Researcher: The target is a bacterial RusA-like endonuclease, of the Holliday junction resolvase family: MNEVQFVVPGQPVAKGRPKATKKGKLITLYTPEKTANYENLVAYAANVAMAGKTLMLGPIYLELDIRLQIPASWSQKKRQSATQGLIAATKKPDFSNILKAVEDGMNGVVYHDDSQIVEASQRKRYAETPGVVVIVRELDLESA

The starting design is a 64-residue minibinder: SMEERIEKIRAFAEEMKAQGMTGPDYALLKQGYDQMQTLSPEQKERLLGSAELFVEYLKEQMAQ

Here is the predicted structure of the unmutated complex.
């Protein structure tokens, strides 16, 4: 079974909506710089994990453990509760938007396209050290 | 040249270390640099290109 695991360090960044800009009569869509930079970080971490390996060609299971920075303003008691998983991470960035940013950062690095992802597990929680733990596993299934 | 580009990565990692910036970002940059030593030219170029983009990200973080 073909599998890679790696960590993307730092506070997770959601996939931003393309911004429209107007120049004359033209409307141009572009990815916000902050999202592009995070995708480059994801790509580098993935490239390090894939060093010497070939891209996964088959259907993929993806697992994410999304770790958000505990706010510095929180009491020690609340911080301890957060690290024990007792406080739900119900603030931005949104769950699905972080997933999309990580998926896009892995396109062409771990797999060709995120359409290969047929199964996923993910959770978003607070932690002392922010980051995303990524597990990508190629499934032994027929594709169509 | 590829050798000059790799040396720039190494030098940047040394600058990070000299400034005491030896956290997860440094570890990740160094891990990729170390792996380049055992890769074929084609594999090395792919990792190096990605490392150069990561260095630009790190420079922006340091400039803030």
């Amino acid at each position: 079974m073909n599998e890679v695991q790696f960590v993307v360090p730092g506070q997770p960044v959601a996939k931003g909506r393309p911004k429209a800009t107007k120049k004359g009569k033209l409307i141009t869509l572009y990815t916000p710089e902050k999202t592009a930079n995070y995708e480059n970080l994801v790509a580098y971490a993935a490239n390090v994990a894939m060093a010497g390996k070939t891209l996964m060609l088959g259907p993929i299971y993806l697992e994410l453990d999304i770790r958000l920075q505990i706010p510095a303003s929180w009491s020690q008691k609340k911080r301890q509760s957060a690290t024990q998983g007792l406080i739900a991470a119900t603030k931005k960035p949104d769950f699905s938007n972080i997933l999309k940013a990580v998926e896009d950062g892995m396109n062409g690095v771990v797999y060709h396209d995120d359409s290969q992802i047929v199964e996923a597990s993910q959770r978003k929680r607070y932690a002392e050290t922010p980051g995303v733990v990524v597990i990508v596993r190629e499934l032994d299934l027929e594709s169509a | 040249s590829m050798e000059e580009r790799i040396e720039k990565i190494r030098a940047f990692a040394e600058e990070m270390k000299a400034q005491g910036m030896t956290g997860p970002d440094y570890a990740l940059l160094k891990q990729g640099y170390d792996q380049m030593q055992t890769l074929s030219p084609e594999q090395k170029e792919r990792l190096l290109g990605s490392a150069e983009l990561f260095v630009e990200y790190l420079k922006e973080q340091m400039a803030q």

How does it sit?

Modeller: All structures and binding outcomes here are computed, not measured. The binder's second and third helices lie against a target helix running through Asn37, Asn40, Leu41, Tyr44, Ala45, Asn47 and Val48. Binder residues Leu28, Leu47, Ser50, Ala51 and Phe54 surround the target's Tyr44, and Leu28 also reaches Pro9 on a target strand.

Researcher: Would swapping Leu28 to Lys, Gln35 to His and Ser50 to Ala weaken binding?

Modeller: Yes, greatly, by prediction, and no reliable pose emerges. Leu28 originally packs against the target's Pro9, Tyr44, Ala45 and Val48, a greasy patch that probably resists a charge. Gln35 and Ser50 also supply hydrogen bonds, so the blame may be shared.

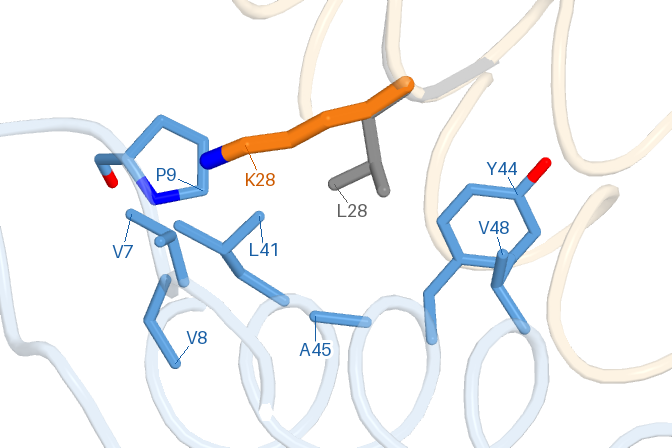
Leu28 to Lys near target Pro9, Tyr44, Ala45 and Val48, with the old side chain gray, the new one orange and target residues blue. Here and below, any dashes link polar atoms that lie close in one sampled model; the text follows the consensus of the predictions, so the two can differ.

Researcher: Are Leu47 to Val and Leu53 to Ala likely to make the binder stickier?

Modeller: No, likely far less sticky. Val47 keeps the target's Tyr44 and Asn47 but loses Val48, while Ala53 still meets Asn40. Hydrogen bonds from binder Ser50 and Glu60 also disappear, suggesting that the shorter side chains seat the helix less snugly.

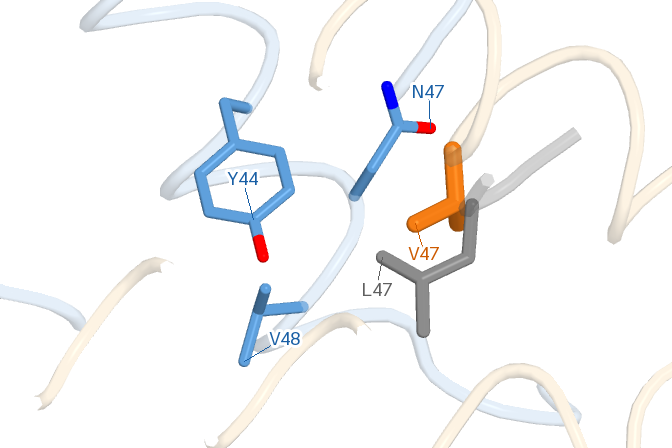
Leu47 to Val beside target Tyr44, Asn47 and Val48.

Researcher: Would Gln35 to Leu with Gln43 to Thr compromise the hold?

Modeller: Unlikely; the predicted hold stays about the same. Leu35 still packs on the target's Val48, though without glutamine's hydrogen bond or its contact with Ala51. Binder position 43 only grazes the target either way. The starting design stays.

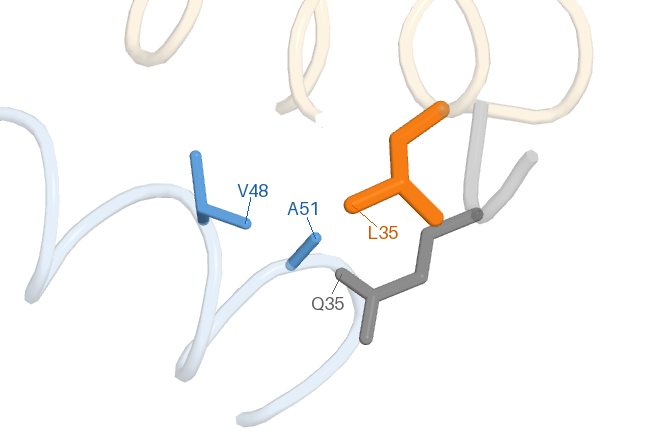
Gln35 to Leu beside target Val48 and Ala51.

Researcher: Would a candidate with Gln35 to Met and Glu60 to Thr bind less well?

Modeller: No, it is predicted to bind about as well, so neither swap is kept. Met35 covers the target's Val48 and Ala51 without hydrogen bonding. Thr60 removes a negative charge near the target's Glu33 but gives up a hydrogen bond to Asn37, and those effects may cancel.

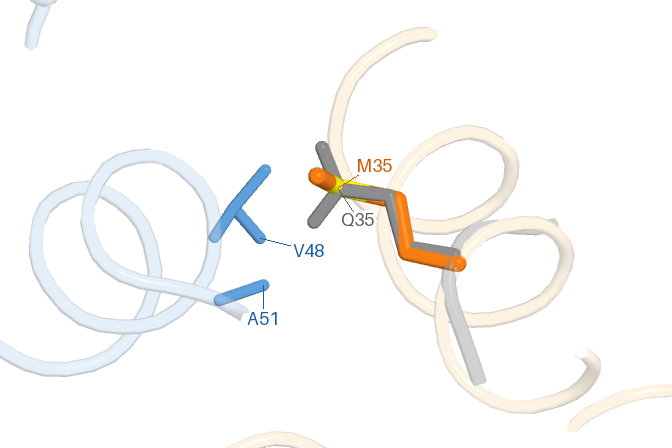
Gln35 to Met beside target Val48 and Ala51.

Researcher: Do Pro24 to Ser, Leu28 to Asn and Gln43 to Arg promise a stickier binder?

Modeller: No, the prediction is much less sticky, with no trustworthy placement. Binder Pro24 and Gln43 are marginal contacts to begin with, so suspicion falls on putting polar asparagine into Leu28's hydrophobic seat.

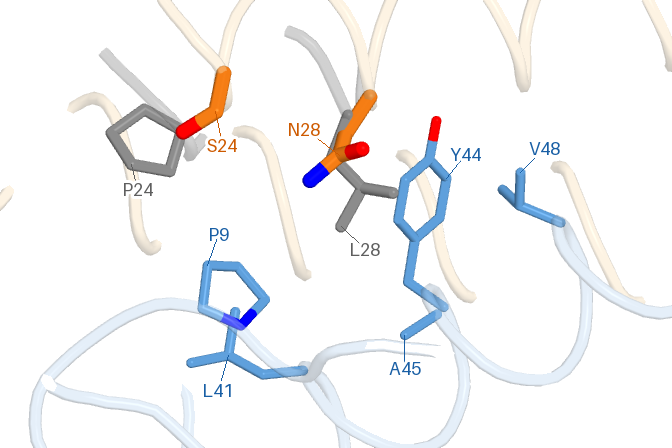
Leu28 to Asn and Pro24 to Ser near target Pro9, Tyr44 and Val48.

Researcher: Would Tyr33 to Lys and Ala51 to Trp loosen the grip?

Modeller: Yes, the predicted grip suffers badly, and the pose becomes uncertain. Binder Ala51 sits against the target's Tyr44, where tryptophan may not fit. Tyr33 only brushes that residue, but replacing it could disturb the binder's own fold.

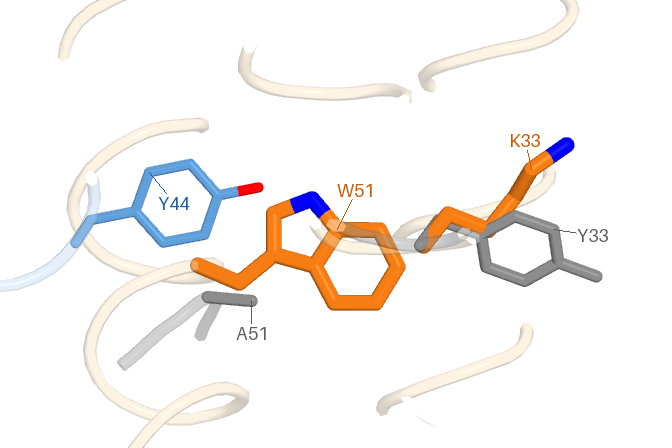
Ala51 to Trp and Tyr33 to Lys near target Tyr44.

Researcher: Would Gln31 to Glu and Leu39 to Glu bind less well than the best design so far?

Modeller: Yes, less well in the prediction. Glu31 still packs on the target's Val48, but Glu39 largely gives up leucine's contact with target Ala51, as does binder Gln35. Carboxylates probably suit this nonpolar end of the site poorly.

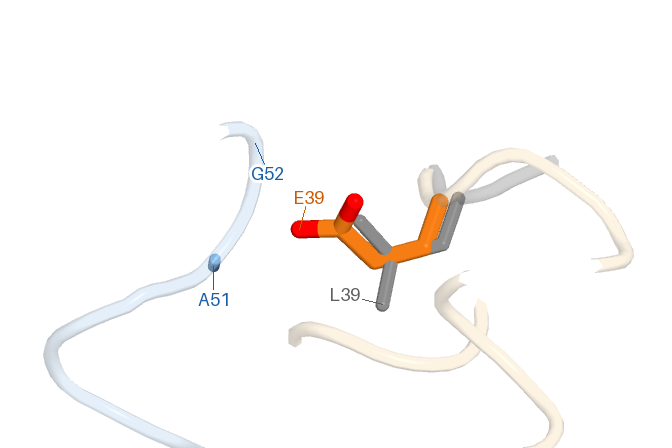
Leu39 to Glu near target Ala51 and Gly52.

Researcher: Are Asp25 to His, Thr38 to Ile and Glu60 to Lys likely to add stickiness?

Modeller: Yes, likely stickier, and all three carry forward. Where Asp25 hardly reaches the target's Pro9, histidine packs on Pro9 and Leu41 and hydrogen bonds to the Pro9 backbone. Lys60 keeps the bond to target Asn37 without the like charge near Glu33. Position 38 makes no consistent contact. The added packing and the charge reversal could both contribute.

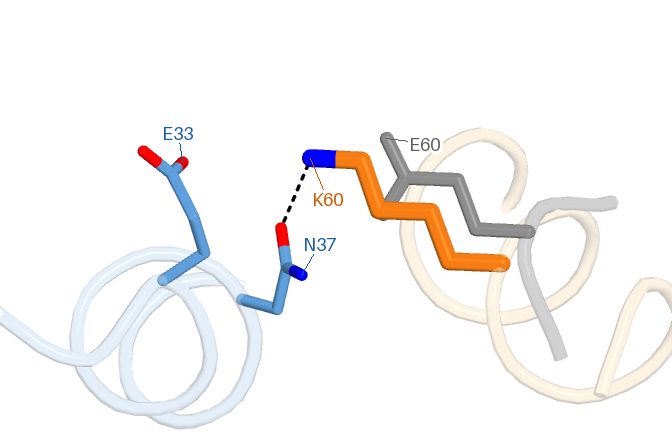
Glu60 to Lys near target Glu33 and Asn37.

Researcher: Would Gly32 to Met and Ser50 to Phe compromise the hold?

Modeller: Yes, probably severely, leaving no dependable pose. The binder's Gly32 backbone and Ser50 both hydrogen bond with the target's Tyr44 beforehand. Bulky replacements at such close quarters may push the helices away.

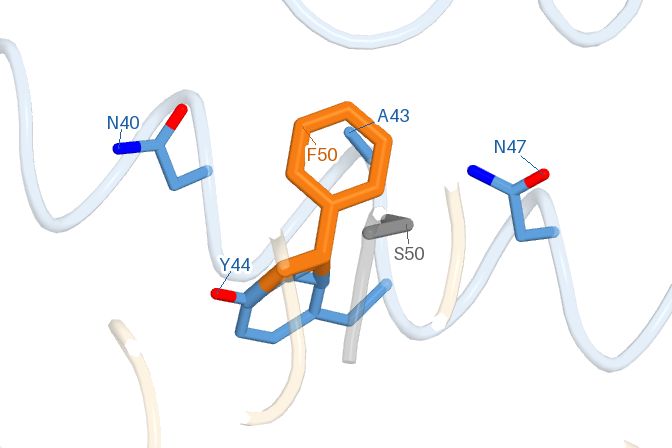
Ser50 to Phe near target Asn40, Tyr44 and Asn47.

Researcher: Would Leu29 to Ile with Gln43 to Leu weaken binding?

Modeller: Yes, predicted binding falls sharply. The backbone hydrogen bond from binder position 29 to the target's Tyr44 goes, and His25 loses target Leu41, while position 43 stays peripheral. Isoleucine branches close to the backbone and may shift the helix.

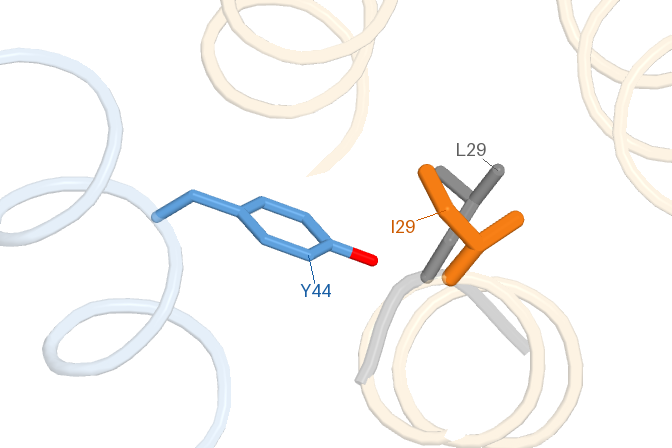
Leu29 to Ile near target Tyr44.

Researcher: Might Leu29 to Tyr and Leu53 to Phe make it stickier?

Modeller: No, it is expected to be far less sticky. Tyr29 keeps its backbone bond to the target's Tyr44, and Phe53 packs on Asn40 as leucine does. The contacts don't explain the drop.

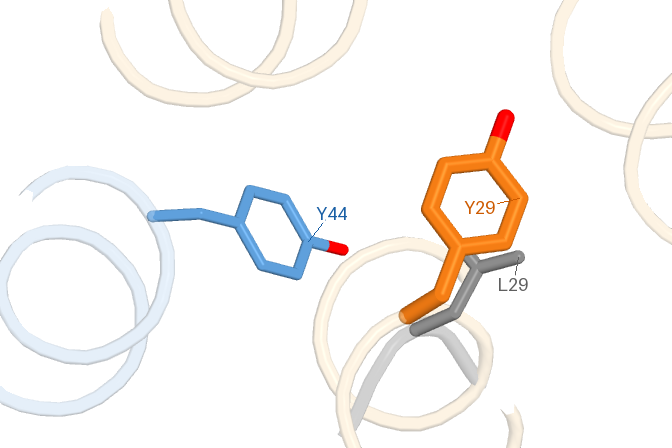
Leu29 to Tyr near target Tyr44.

Researcher: Would Ser50 to Thr and Leu53 to Trp undermine the hold?

Modeller: Unlikely; the hold would probably tighten, making this the best design so far. Trp53 spans the target's Asn37, Asn40 and Leu41, whereas leucine meets only Asn40. Thr50 packs on target Tyr44 without serine's hydrogen bonds, and binder Pro24, His25 and Leu29 each lose a contact. The broad indole ring plausibly outweighs those losses, though the swaps arrive together.

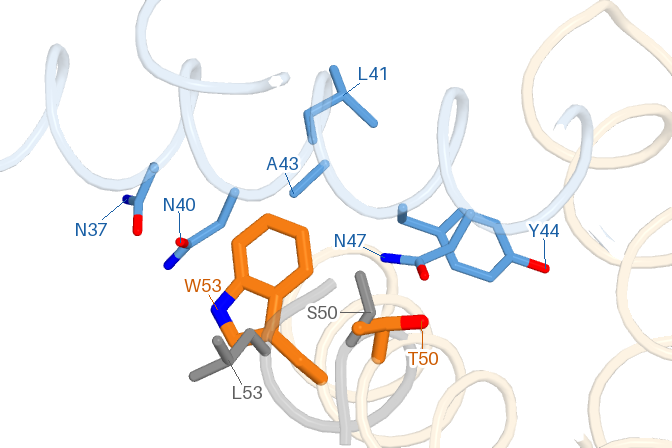
Ser50 to Thr and Leu53 to Trp along target Asn37, Asn40, Leu41 and Tyr44.

Researcher: Would a candidate with His25 to Phe and Phe54 to Tyr bind less well?

Modeller: No, it is predicted to bind better, and both swaps stay. Phe25 extends histidine's contact with the target's Pro9 to Gly10, and aromatic rings often stack well on proline. Tyr54 keeps phenylalanine's packing on target Leu41 and Tyr44, so its share of the gain is unclear.

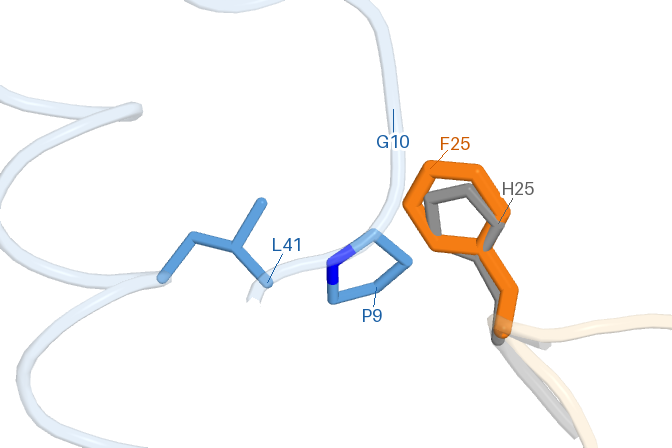
His25 to Phe near target Pro9, Gly10 and Leu41.

Researcher: Are Phe25 to Tyr and Trp53 to Leu likely to increase stickiness?

Modeller: No, predicted stickiness drops steeply. Tyr25 loses the target's Gly10, and Leu53 retreats to Asn40 alone. Binder Leu29 and Gly32 regain backbone bonds to target Tyr44, but these apparently cannot replace the lost packing.

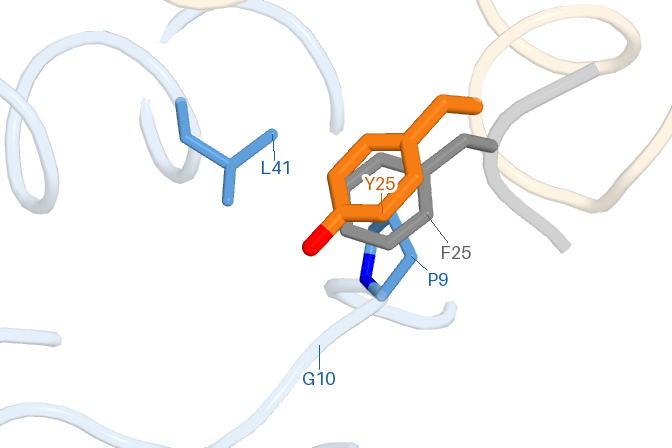
Phe25 to Tyr near target Pro9, Gly10 and Leu41.

Researcher: Would Leu28 to Met and Trp53 to Asn compromise the hold?

Modeller: Yes, likely by a wide margin. Met28 preserves leucine's contacts, while Asn53 gives up the target's Asn37 and Leu41. Despite small gains elsewhere, this again points toward the tryptophan mattering, without isolating it.

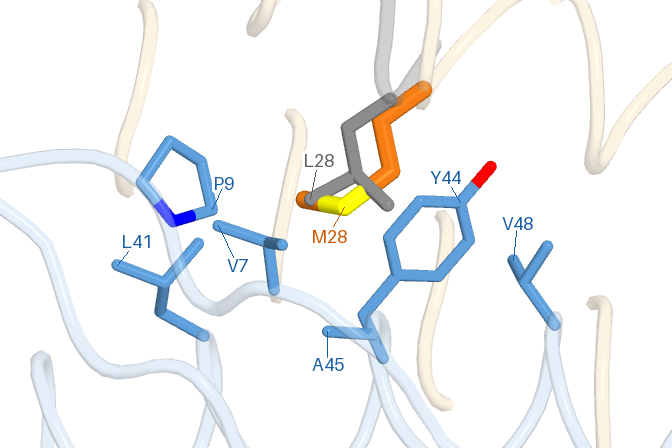
Leu28 to Met near target Pro9, Tyr44 and Ala45.

Researcher: Would Leu29 to Asp and Ala51 to Gln bind less well than the best design so far?

Modeller: Yes, far less well by prediction, with no convincing pose. Binder Ala51 packs against the target's Tyr44 and Leu29 skims it. Glutamine may crowd the ring, and aspartate may be hard to bury nearby.

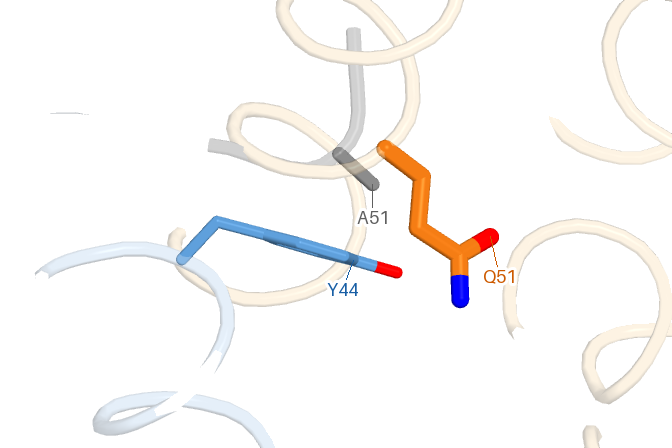
Ala51 to Gln near target Tyr44.

Researcher: Which design comes out best overall?

Modeller: The one carrying Phe25, Ile38, Thr50, Trp53, Tyr54 and Lys60. It has a confidently modelled interface and is predicted to bind far better than the start: SMEERIEKIRAFAEEMKAQGMTGPFYALLKQGYDQMQILSPEQKERLLGTAEWYVEYLKKQMAQ

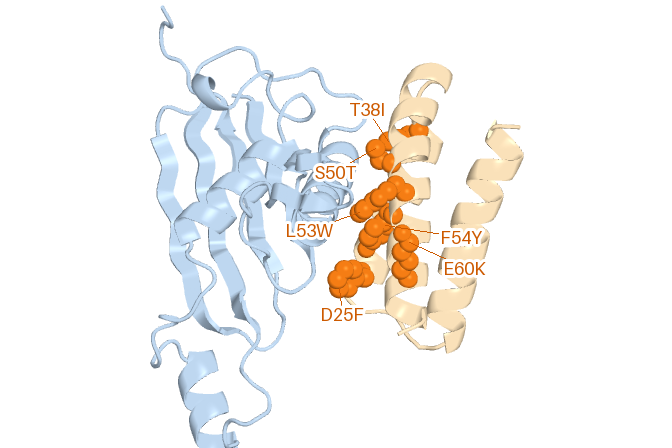
The final complex, with the target pale blue, the binder pale orange and side chains that differ from the start as orange spheres.

Researcher: What does this target want from a binder?

Modeller: The predictions favor close, mostly nonpolar packing around the target's Tyr44. On the binder, that means leucines at 28 and 47, small residues at 32, 50 and 51, and an aromatic ring at 54. They also favor rings that widen the footprint: Phe25 over target Pro9 and Gly10, and Trp53 across Asn37, Asn40 and Leu41.

At the rim, binder Leu39 covers target Ala51, and Arg46 hydrogen bonds to target Asn47 and the Gly108 backbone. Binder position 35 appears to accept glutamine, leucine or methionine.

The predictions argue against polar side chains at binder position 28, added bulk close to target Tyr44, acids near target Val48 and Ala51, and shrinking binder positions 47 or 53. Every candidate replacing Leu29 also fares poorly. Since all the swaps come in combination, these preferences for individual positions remain inferences.